# Fitting a nanobody to a DUF1811 family protein

A leucine at the end of a helix offers a binder both a greasy side chain and a backbone open to hydrogen bonding. It belongs to our target, a DUF1811 family protein. All structures and binding effects here are computed, not measured.

Target: MERRFSEMTPYELTQKIGEFTDKARKAEQMGMINELAVYERKIDMAKAYLMDPESFRPGQIYYVDDRAFKIDHMKGTFAWGTFENSEERHAYPISLLKKEKQ

Starting nanobody: QVQLVESGGGLVQAGDSLRLSCAASGRTLSNVVMGWFRQAPGKERERVASILWSRGVTDYADSVKGRFTISRDNAKRTLYLQMNTLKPEDTAVYYCAAMDDLVWSYWGQGTQVTVSS

Computed backbone of the complex, before any changes:
């Protein structure tokens, strides 16, 4: 049974991220678009467990792919919110949120 | 910019204990992983212990399991390494490090620990 990221040590998390990164690179080289997306999502989720969810505040503006994203609430390592000029709710792992536009 | 300053090293006898401290200052990092590394003369730097301090999850090198304990006082931004039952092979310069973007980006200057037999 595969262990949950929440149960992994810092060492285990960084090893897993390296493993997923290698698999993503191989999937990209083989043109396996769906497989690439799976490993990219795993990387994003694992990275969030190396971050502090408490450092992300509801009501504050962050950036996802340079689009303004306002957090409504936090659930674990995920931030729930809406993009500027949209009522559609989205959830992103906090590893995808930037504090400044790039 | 993050500064890490170690203290608490010294000369002790085998079997003794020491407690190392690492005070962090400057910008707060989004990553919550800190660790202790050590380097003996002529050897490569090695990981001793690390902590994901927001959840208190730790890991240790096999050579120190059961003898060393990593901890952090989050309010003081201070990392600790309690070293018990010290052995001559623990002799090294001990470095505090903080992770940023999956890389150990910030390092202290190190504190010497010498264990005589």
């Amino acid at each position: 049974m595969e262990r949950r990221f929440s149960e992994m040590t810092p060492y285990e998390l960084t090893q897993k991220i390296g493993e997923f990164t290698d698999k993503a690179r191989k999937a990209e080289q083989m043109g396996m678009i769906n497989e690439l997306a799976v490993y990219e999502r795993k990387i994003d989720m694992a990275k969030a467990y190396l971050m502090d969810p408490e450092s992300f505040r509801p009501g504050q503006i962050y950036y996802v792919d340079d689009r303004a994203f306002k957090i409504d609430h936090m659930k674990g390592t995920f931030a729930w919110g809406t993009f500027e000029n949209s009522e559609e709710r989205h959830a992103y792992p906090i590893s995808l949120l930037k504090k400044e536009k790039q | 910019q993050v500064q890490l300053v170690e203290s608490g090293g010294g000369l002790v006898q085998a079997g003794d204990s020491l407690r190392l401290s690492c005070a962090a200052s400057g910008r707060t990092l989004s990553n919550v992983v800190m660790g202790w590394f050590r380097q003996a003369p002529g050897k490569e730097r090695e990981r001793v212990a690390s902590i994901l301090w927001s959840r208190g999850v730790t890991d240790y090198a096999d050579s120190v399991k059961g003898r060393f304990t990593i901890s952090r006082d989050n309010a003081k931004r201070t990392l600790y390494l309690q070293m018990n039952t010290l052995k001559p092979e623990d002799t090294a310069v001990y470095y505090c490090a903080a992770m940023d973007d999956l890389v150990w980006s910030y390092w202290g200057q190190g504190t010497q620990v010498t264990v005589s037999s």

Numbering is sequential along each chain. The leucine is target L50, and the binder's CDR1 and CDR2 loops gather around it and target P10. CDR2 also meets target T9 and Y11, while CDR3 reaches target T14, I17 and K47. Each round mutates the parent, the best binder so far.

## V to K at position 57, T to N at position 58

Problem: Would these mutations be a gain or a loss for binding?

Solution: A large predicted gain, and both are kept. In CDR2, valine rests on target T9, whereas the longer lysine reaches target E7 and M8, plausibly helped by the glutamate's opposite charge. Position 58 only grazes target T9 either way, and binder S50 and D59 gain contact with target P10.

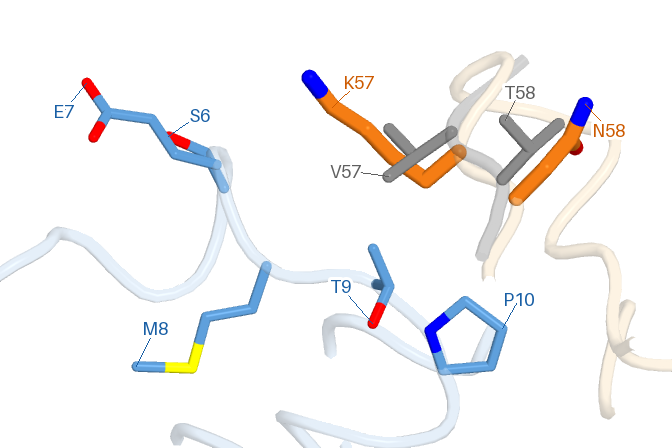
V to K at position 57 and T to N at position 58, old side chains gray and new orange, with target S6 through P10 blue. Here and below, any dashes link polar atoms that lie close in one sampled model; the description keeps to bonds found in a majority of the models.

## R to G at position 55, N to D at position 58

Problem: How would this pair change engagement with the target?

Solution: It sharply weakens predicted engagement. Glycine gives up the CDR2 arginine's packing on target Y49 and its hydrogen bond to that backbone. CDR1 also loses its hydrogen bonds to target L50. Position 58 stays marginal, making the missing arginine the likelier cause.

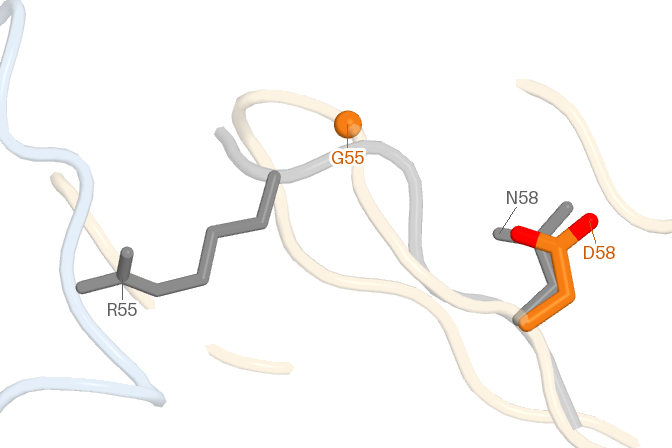
R to G at position 55 and N to D at position 58, with the old binder laid onto the new pose.

## S to D at position 30, K to S at position 57

Problem: Better binder, worse binder, or equivalent?

Solution: A far worse binder, by prediction, with no reliable pose. In the parent, CDR1's S30 skims target L50 through D52, and K57 lies against target E7 and M8. Serine at 57 may lack the necessary reach.

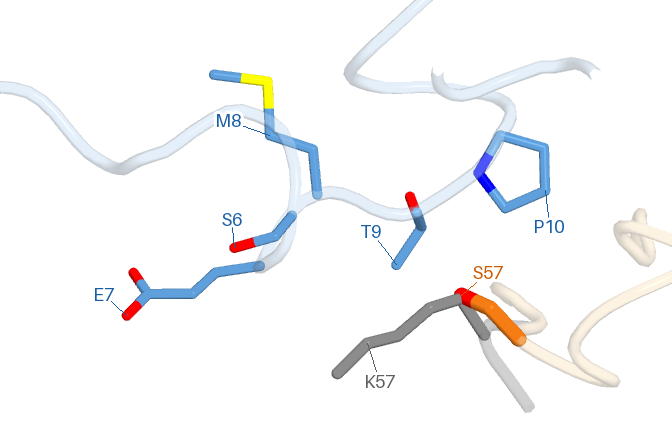
K to S at position 57, beside target S6 through P10.

## N to I at position 31, K to W at position 57

Problem: What's the binding outcome?

Solution: A steep predicted reduction, leaving the placement uncertain. Isoleucine's side chain cannot reproduce binder N31's hydrogen bond to the target L50 backbone, and tryptophan replaces the positive charge near target E7 with a bulky ring.

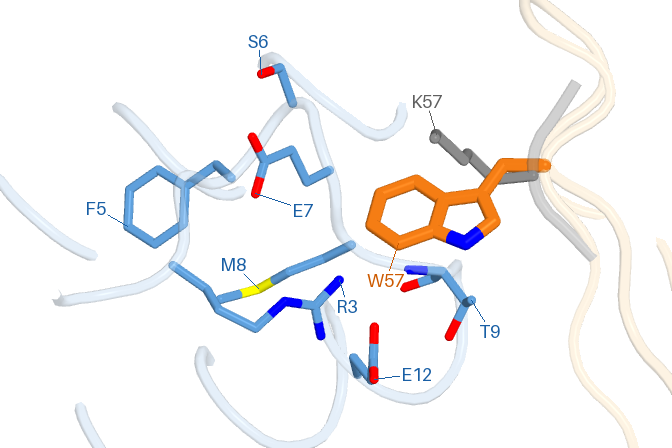
K to W at position 57, laid onto the parent's pose near target E7, M8 and T9.

## L to Y at position 52, L to P at position 102

Problem: Would replacing these leucines be a gain or a loss?

Solution: A heavy predicted loss, with no dependable pose. Binder L52 sits against target P10 and L50, and binder L102 against target I17 and K47. Tyrosine may crowd the first patch, and proline may distort CDR3.

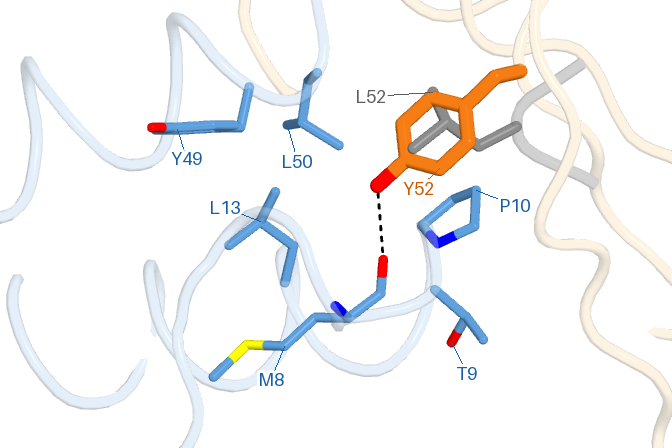
L to Y at position 52, near target P10, Y49 and L50.

## V to L at position 32, K to V at position 57

Problem: How would engagement respond?

Solution: It is predicted to weaken greatly, and the new contacts cannot be trusted. Binder V32 bonds backbone to backbone with target L50 and nestles against target M51 and D52. A longer leucine might disturb that fit, just as position 57 surrenders its lysine.

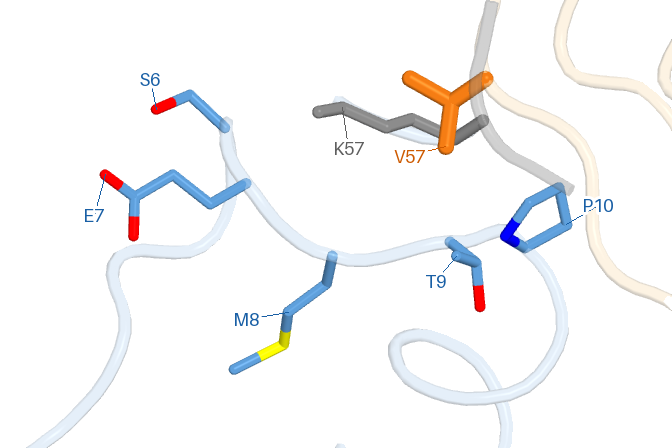
K to V at position 57, beside target S6 through P10.

## L to I at position 52, M to E at position 99

Problem: Is this binder better, worse, or equivalent?

Solution: Far worse, as modelled. Isoleucine keeps target P10 and L50, but CDR3's glutamate loses methionine's packing on target T14. Binder N31's hydrogen bond goes too, although binder S54 and R55 gain contacts. An unpartnered charge near target L50 may be costly.

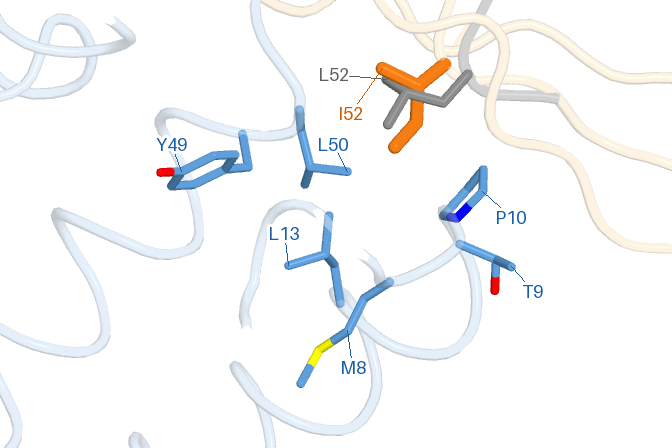
L to I at position 52, near target P10, L13 and L50.

## S to D at position 30, I to Y at position 51

Problem: What happens to binding?

Solution: A predicted improvement, and both mutations join the parent. Where serine hardly touches, aspartate packs against target M51 and forms a salt bridge with target K99, the likely benefit. Position 51 only brushes target P10, before and after. Binder S54 gains target D52 and binder R55 bonds to the target S6 backbone, while binder N31 loses its hydrogen bond.

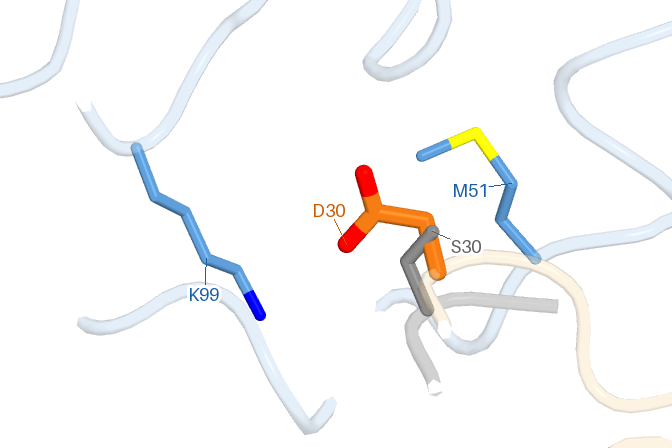
S to D at position 30, with target M51 and K99.

## N to F at position 31, D to I at position 59

Problem: Would these hydrophobic replacements be a gain or a loss?

Solution: A large predicted loss, without a credible pose. Binder N31 now makes little contact, but CDR2's D59 hydrogen-bonds to target T9 and the Y11 backbone. Isoleucine's side chain can do neither, which may explain the fall.

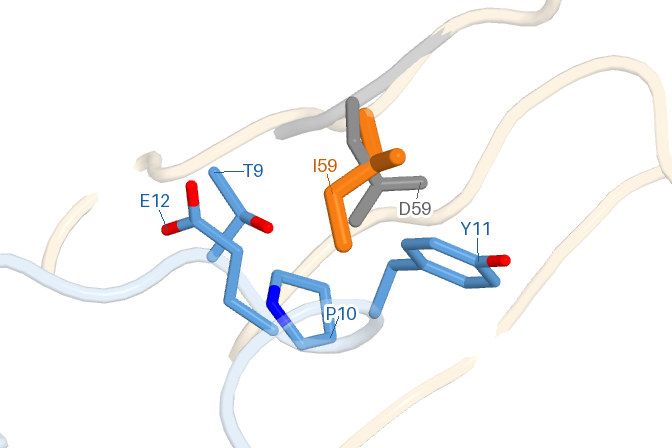
D to I at position 59, laid onto the parent's pose beside target T9 through E12.

## V to I at position 33, K to I at position 57

Problem: How would these isoleucines change engagement?

Solution: They severely weaken computed engagement, and no clear pose emerges. Binder V33 fits against target P10 and L50, perhaps with no room for another carbon. Position 57 also loses its charge beside target E7.

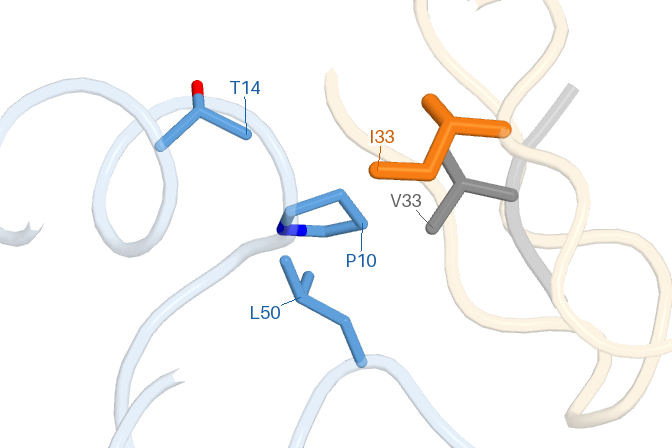
V to I at position 33, with target P10, T14 and L50.

## L to F at position 52, M to F at position 99

Problem: Evaluate these phenylalanines: better, worse, or equivalent?

Solution: A worse predicted binder. Both rings keep the old contacts, with F52 adding target M51 and F99 adding target I17 and L50. But the pose shifts, and binder V32 loses its backbone bond to target L50. The extra packing seems to come at CDR1's expense.

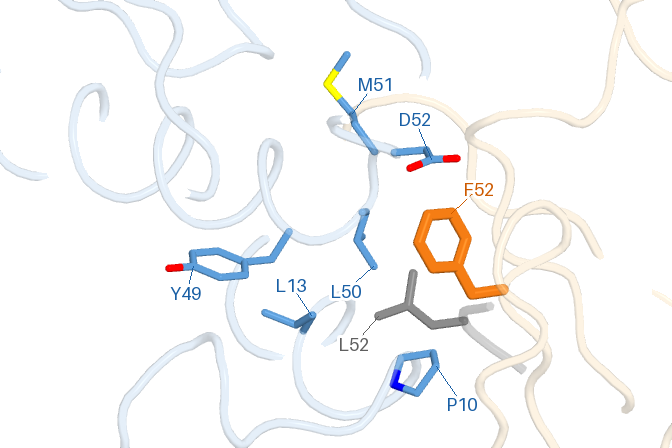
L to F at position 52, near target P10, L50 and M51.

## V to L at position 32, L to I at position 52

Problem: What's the outcome for binding?

Solution: A large predicted reduction. Isoleucine again holds target P10 and L50, but L32 loses valine's backbone bond to target L50 and its packing on target M51 and D52. That suggests CDR1 needs the smaller residue, though neither mutation is tested alone.

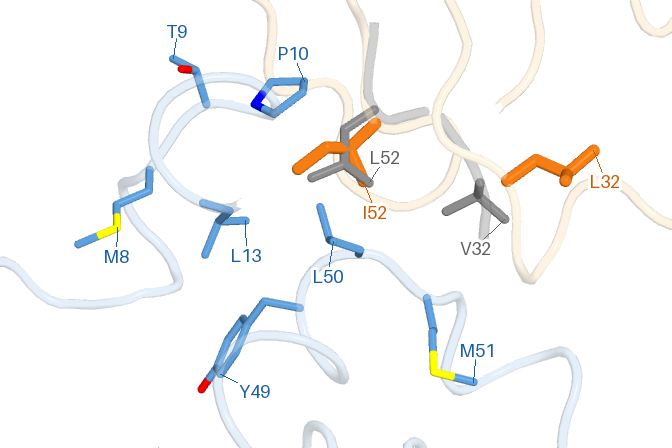
V to L at position 32 and L to I at position 52, near target P10, L50 and M51.

## N to D at position 58, L to E at position 102

Problem: Would these acids be a gain or a loss?

Solution: A predicted gain, and both carry forward. In CDR3, glutamate trades leucine's contact with target I17 for target L50 and adds a salt bridge to its packing on target K47. Position 58 remains peripheral, so the charge pairing probably matters more.

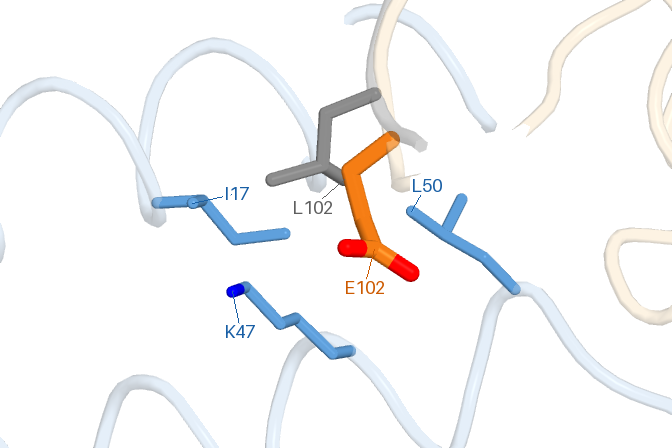
L to E at position 102, with target I17, K47 and L50.

## D to S at position 30, Y to I at position 51

Problem: How would these reversions change engagement?

Solution: They weaken predicted engagement. Serine forfeits the salt bridge to target K99 and the packing on target M51, while position 51 still scarcely meets target P10. This again points to the aspartate.

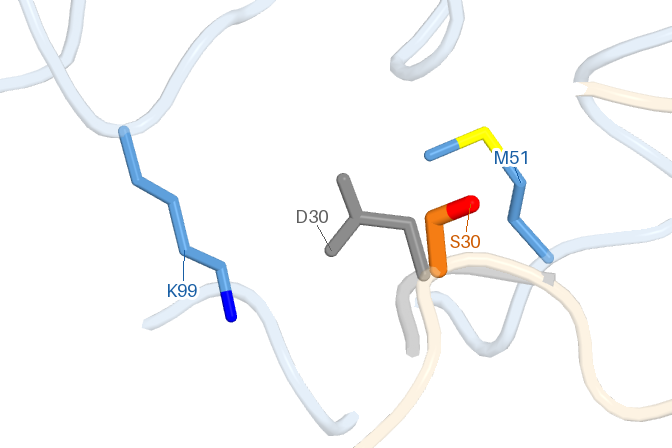
D to S at position 30, with target M51 and K99.

## S to K at position 54, D to G at position 59

Problem: Better, worse, or equivalent to the parent?

Solution: Far worse in prediction, with the pose unresolved. Lysine replaces a small CDR2 contact with target D52. Those charges could attract, but glycine removes the side chain that grips target T9 through Y11, a likelier source of trouble.

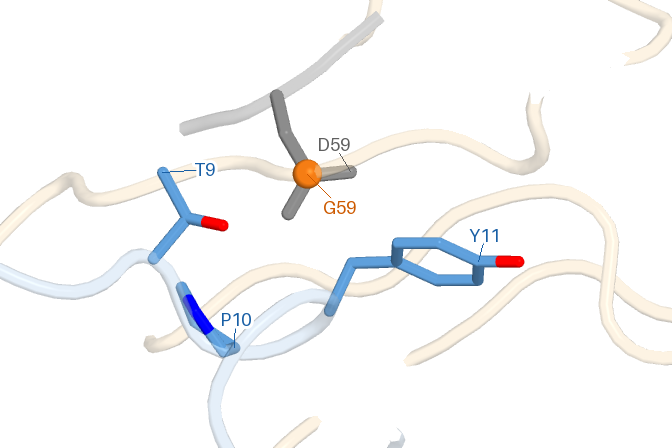
D to G at position 59, with target T9, P10 and Y11.

## V to L at position 33, S to V at position 54

Problem: What does this pair do to binding?

Solution: A major predicted reduction, with no convincing placement. Leucine may overfill valine's space against target P10 and L50, and position 54 loses a polar hydroxyl beside the charged target D52.

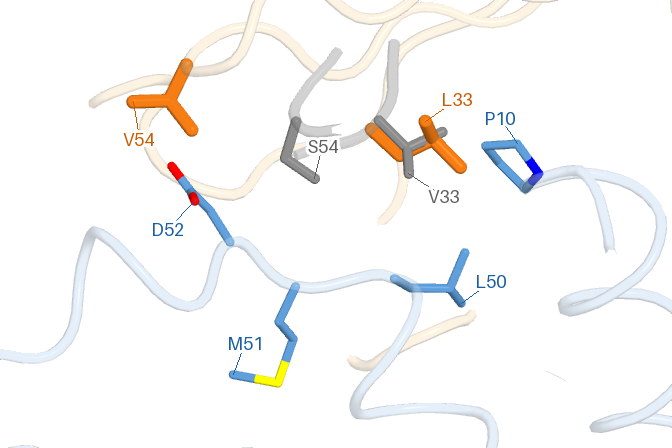
V to L at position 33 and S to V at position 54, near target P10, L50 and D52.

## L to A at position 52, K to V at position 57

Problem: Would shortening these side chains be a gain or a loss?

Solution: A large expected loss, and the pose is in doubt. Alanine is probably too short to span target P10 and L50 as leucine does, and valine lacks lysine's reach toward target E7.

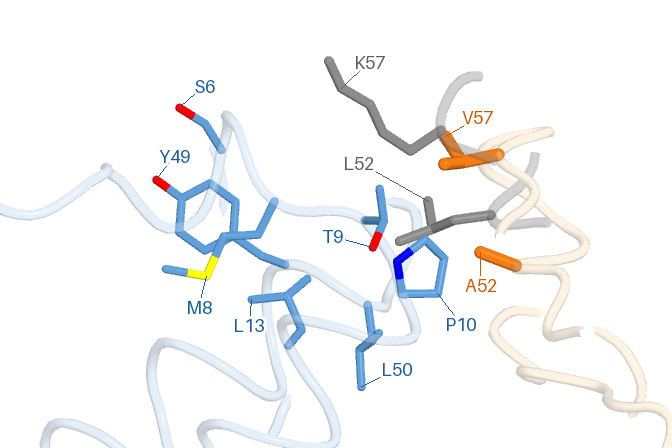
L to A at position 52 and K to V at position 57, near target T9, P10 and L50.

## D to E at position 30, S to R at position 50

Problem: How would these longer side chains affect engagement?

Solution: Modelled engagement weakens drastically, with no trustworthy pose. Glutamate keeps the charge that pairs with target K99 but changes its reach. Arginine may be too large where CDR2's serine meets target P10.

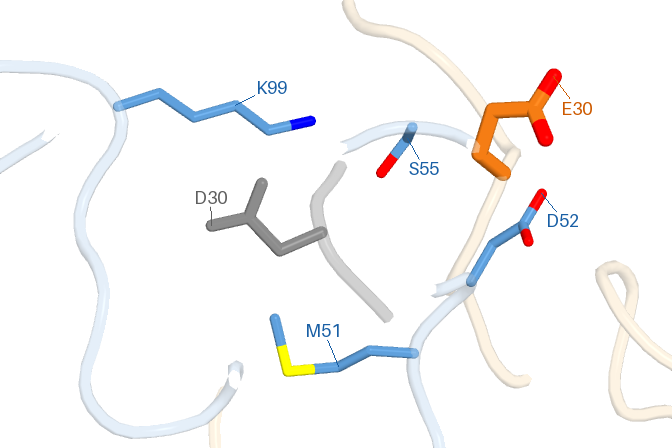
D to E at position 30, laid onto the parent's pose near target M51, D52 and K99.

## V to L at position 33, S to W at position 50

Problem: What's the binding outcome here?

Solution: A severe predicted reduction, without a firm placement. Binder V33 and S50 both lie against target P10, so enlarging them together plausibly crowds its ring.

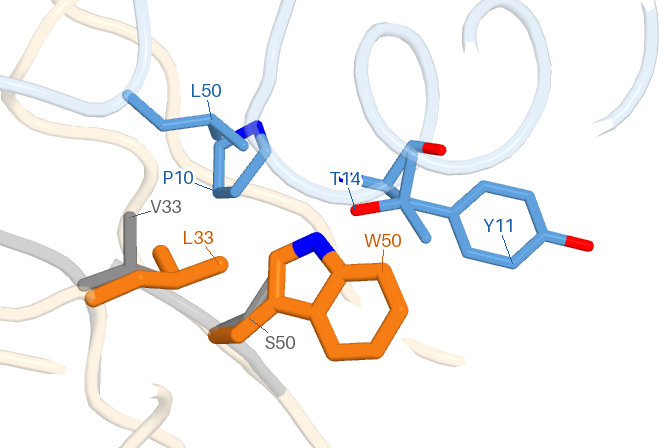
V to L at position 33 and S to W at position 50, laid onto the parent's pose near target P10, Y11 and L50.

## What this target wants

The best design comes from the round pairing N to D at position 58 with L to E at position 102. It differs from the start by D30, Y51, K57, D58 and E102, and is predicted to bind far better, with a confidently modelled interface.

Final nanobody: QVQLVESGGGLVQAGDSLRLSCAASGRTLDNVVMGWFRQAPGKERERVASYLWSRGKDDYADSVKGRFTISRDNAKRTLYLQMNTLKPEDTAVYYCAAMDDEVWSYWGQGTQVTVSS

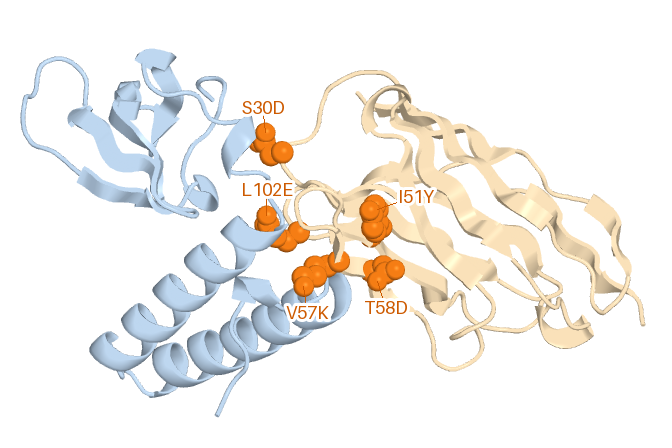
The final complex, target pale blue and binder pale orange, with side chains that differ from the start as orange spheres.

Because mutations come in pairs, individual roles are inferred. The predictions favor a compact centre: binder V33 and L52 against target P10 and L50, a small S50 beside them, and V32 bonded to the target L50 backbone.

Around that centre they favor polar partners. Binder D59 hydrogen-bonds to target T9 and the Y11 backbone, and binder R55 to the backbones of target S6 and Y49. Binder D30 and E102 form salt bridges with target K99 and K47 respectively, and binder K57 lies against target E7. Binder Y51 and D58 have no evident contact role.

The predictions argue against enlarging binder positions 32, 33 or 50, reshaping its L52, putting an acid or a ring in place of its M99, or stripping the charged side chains from positions 55, 57 and 59.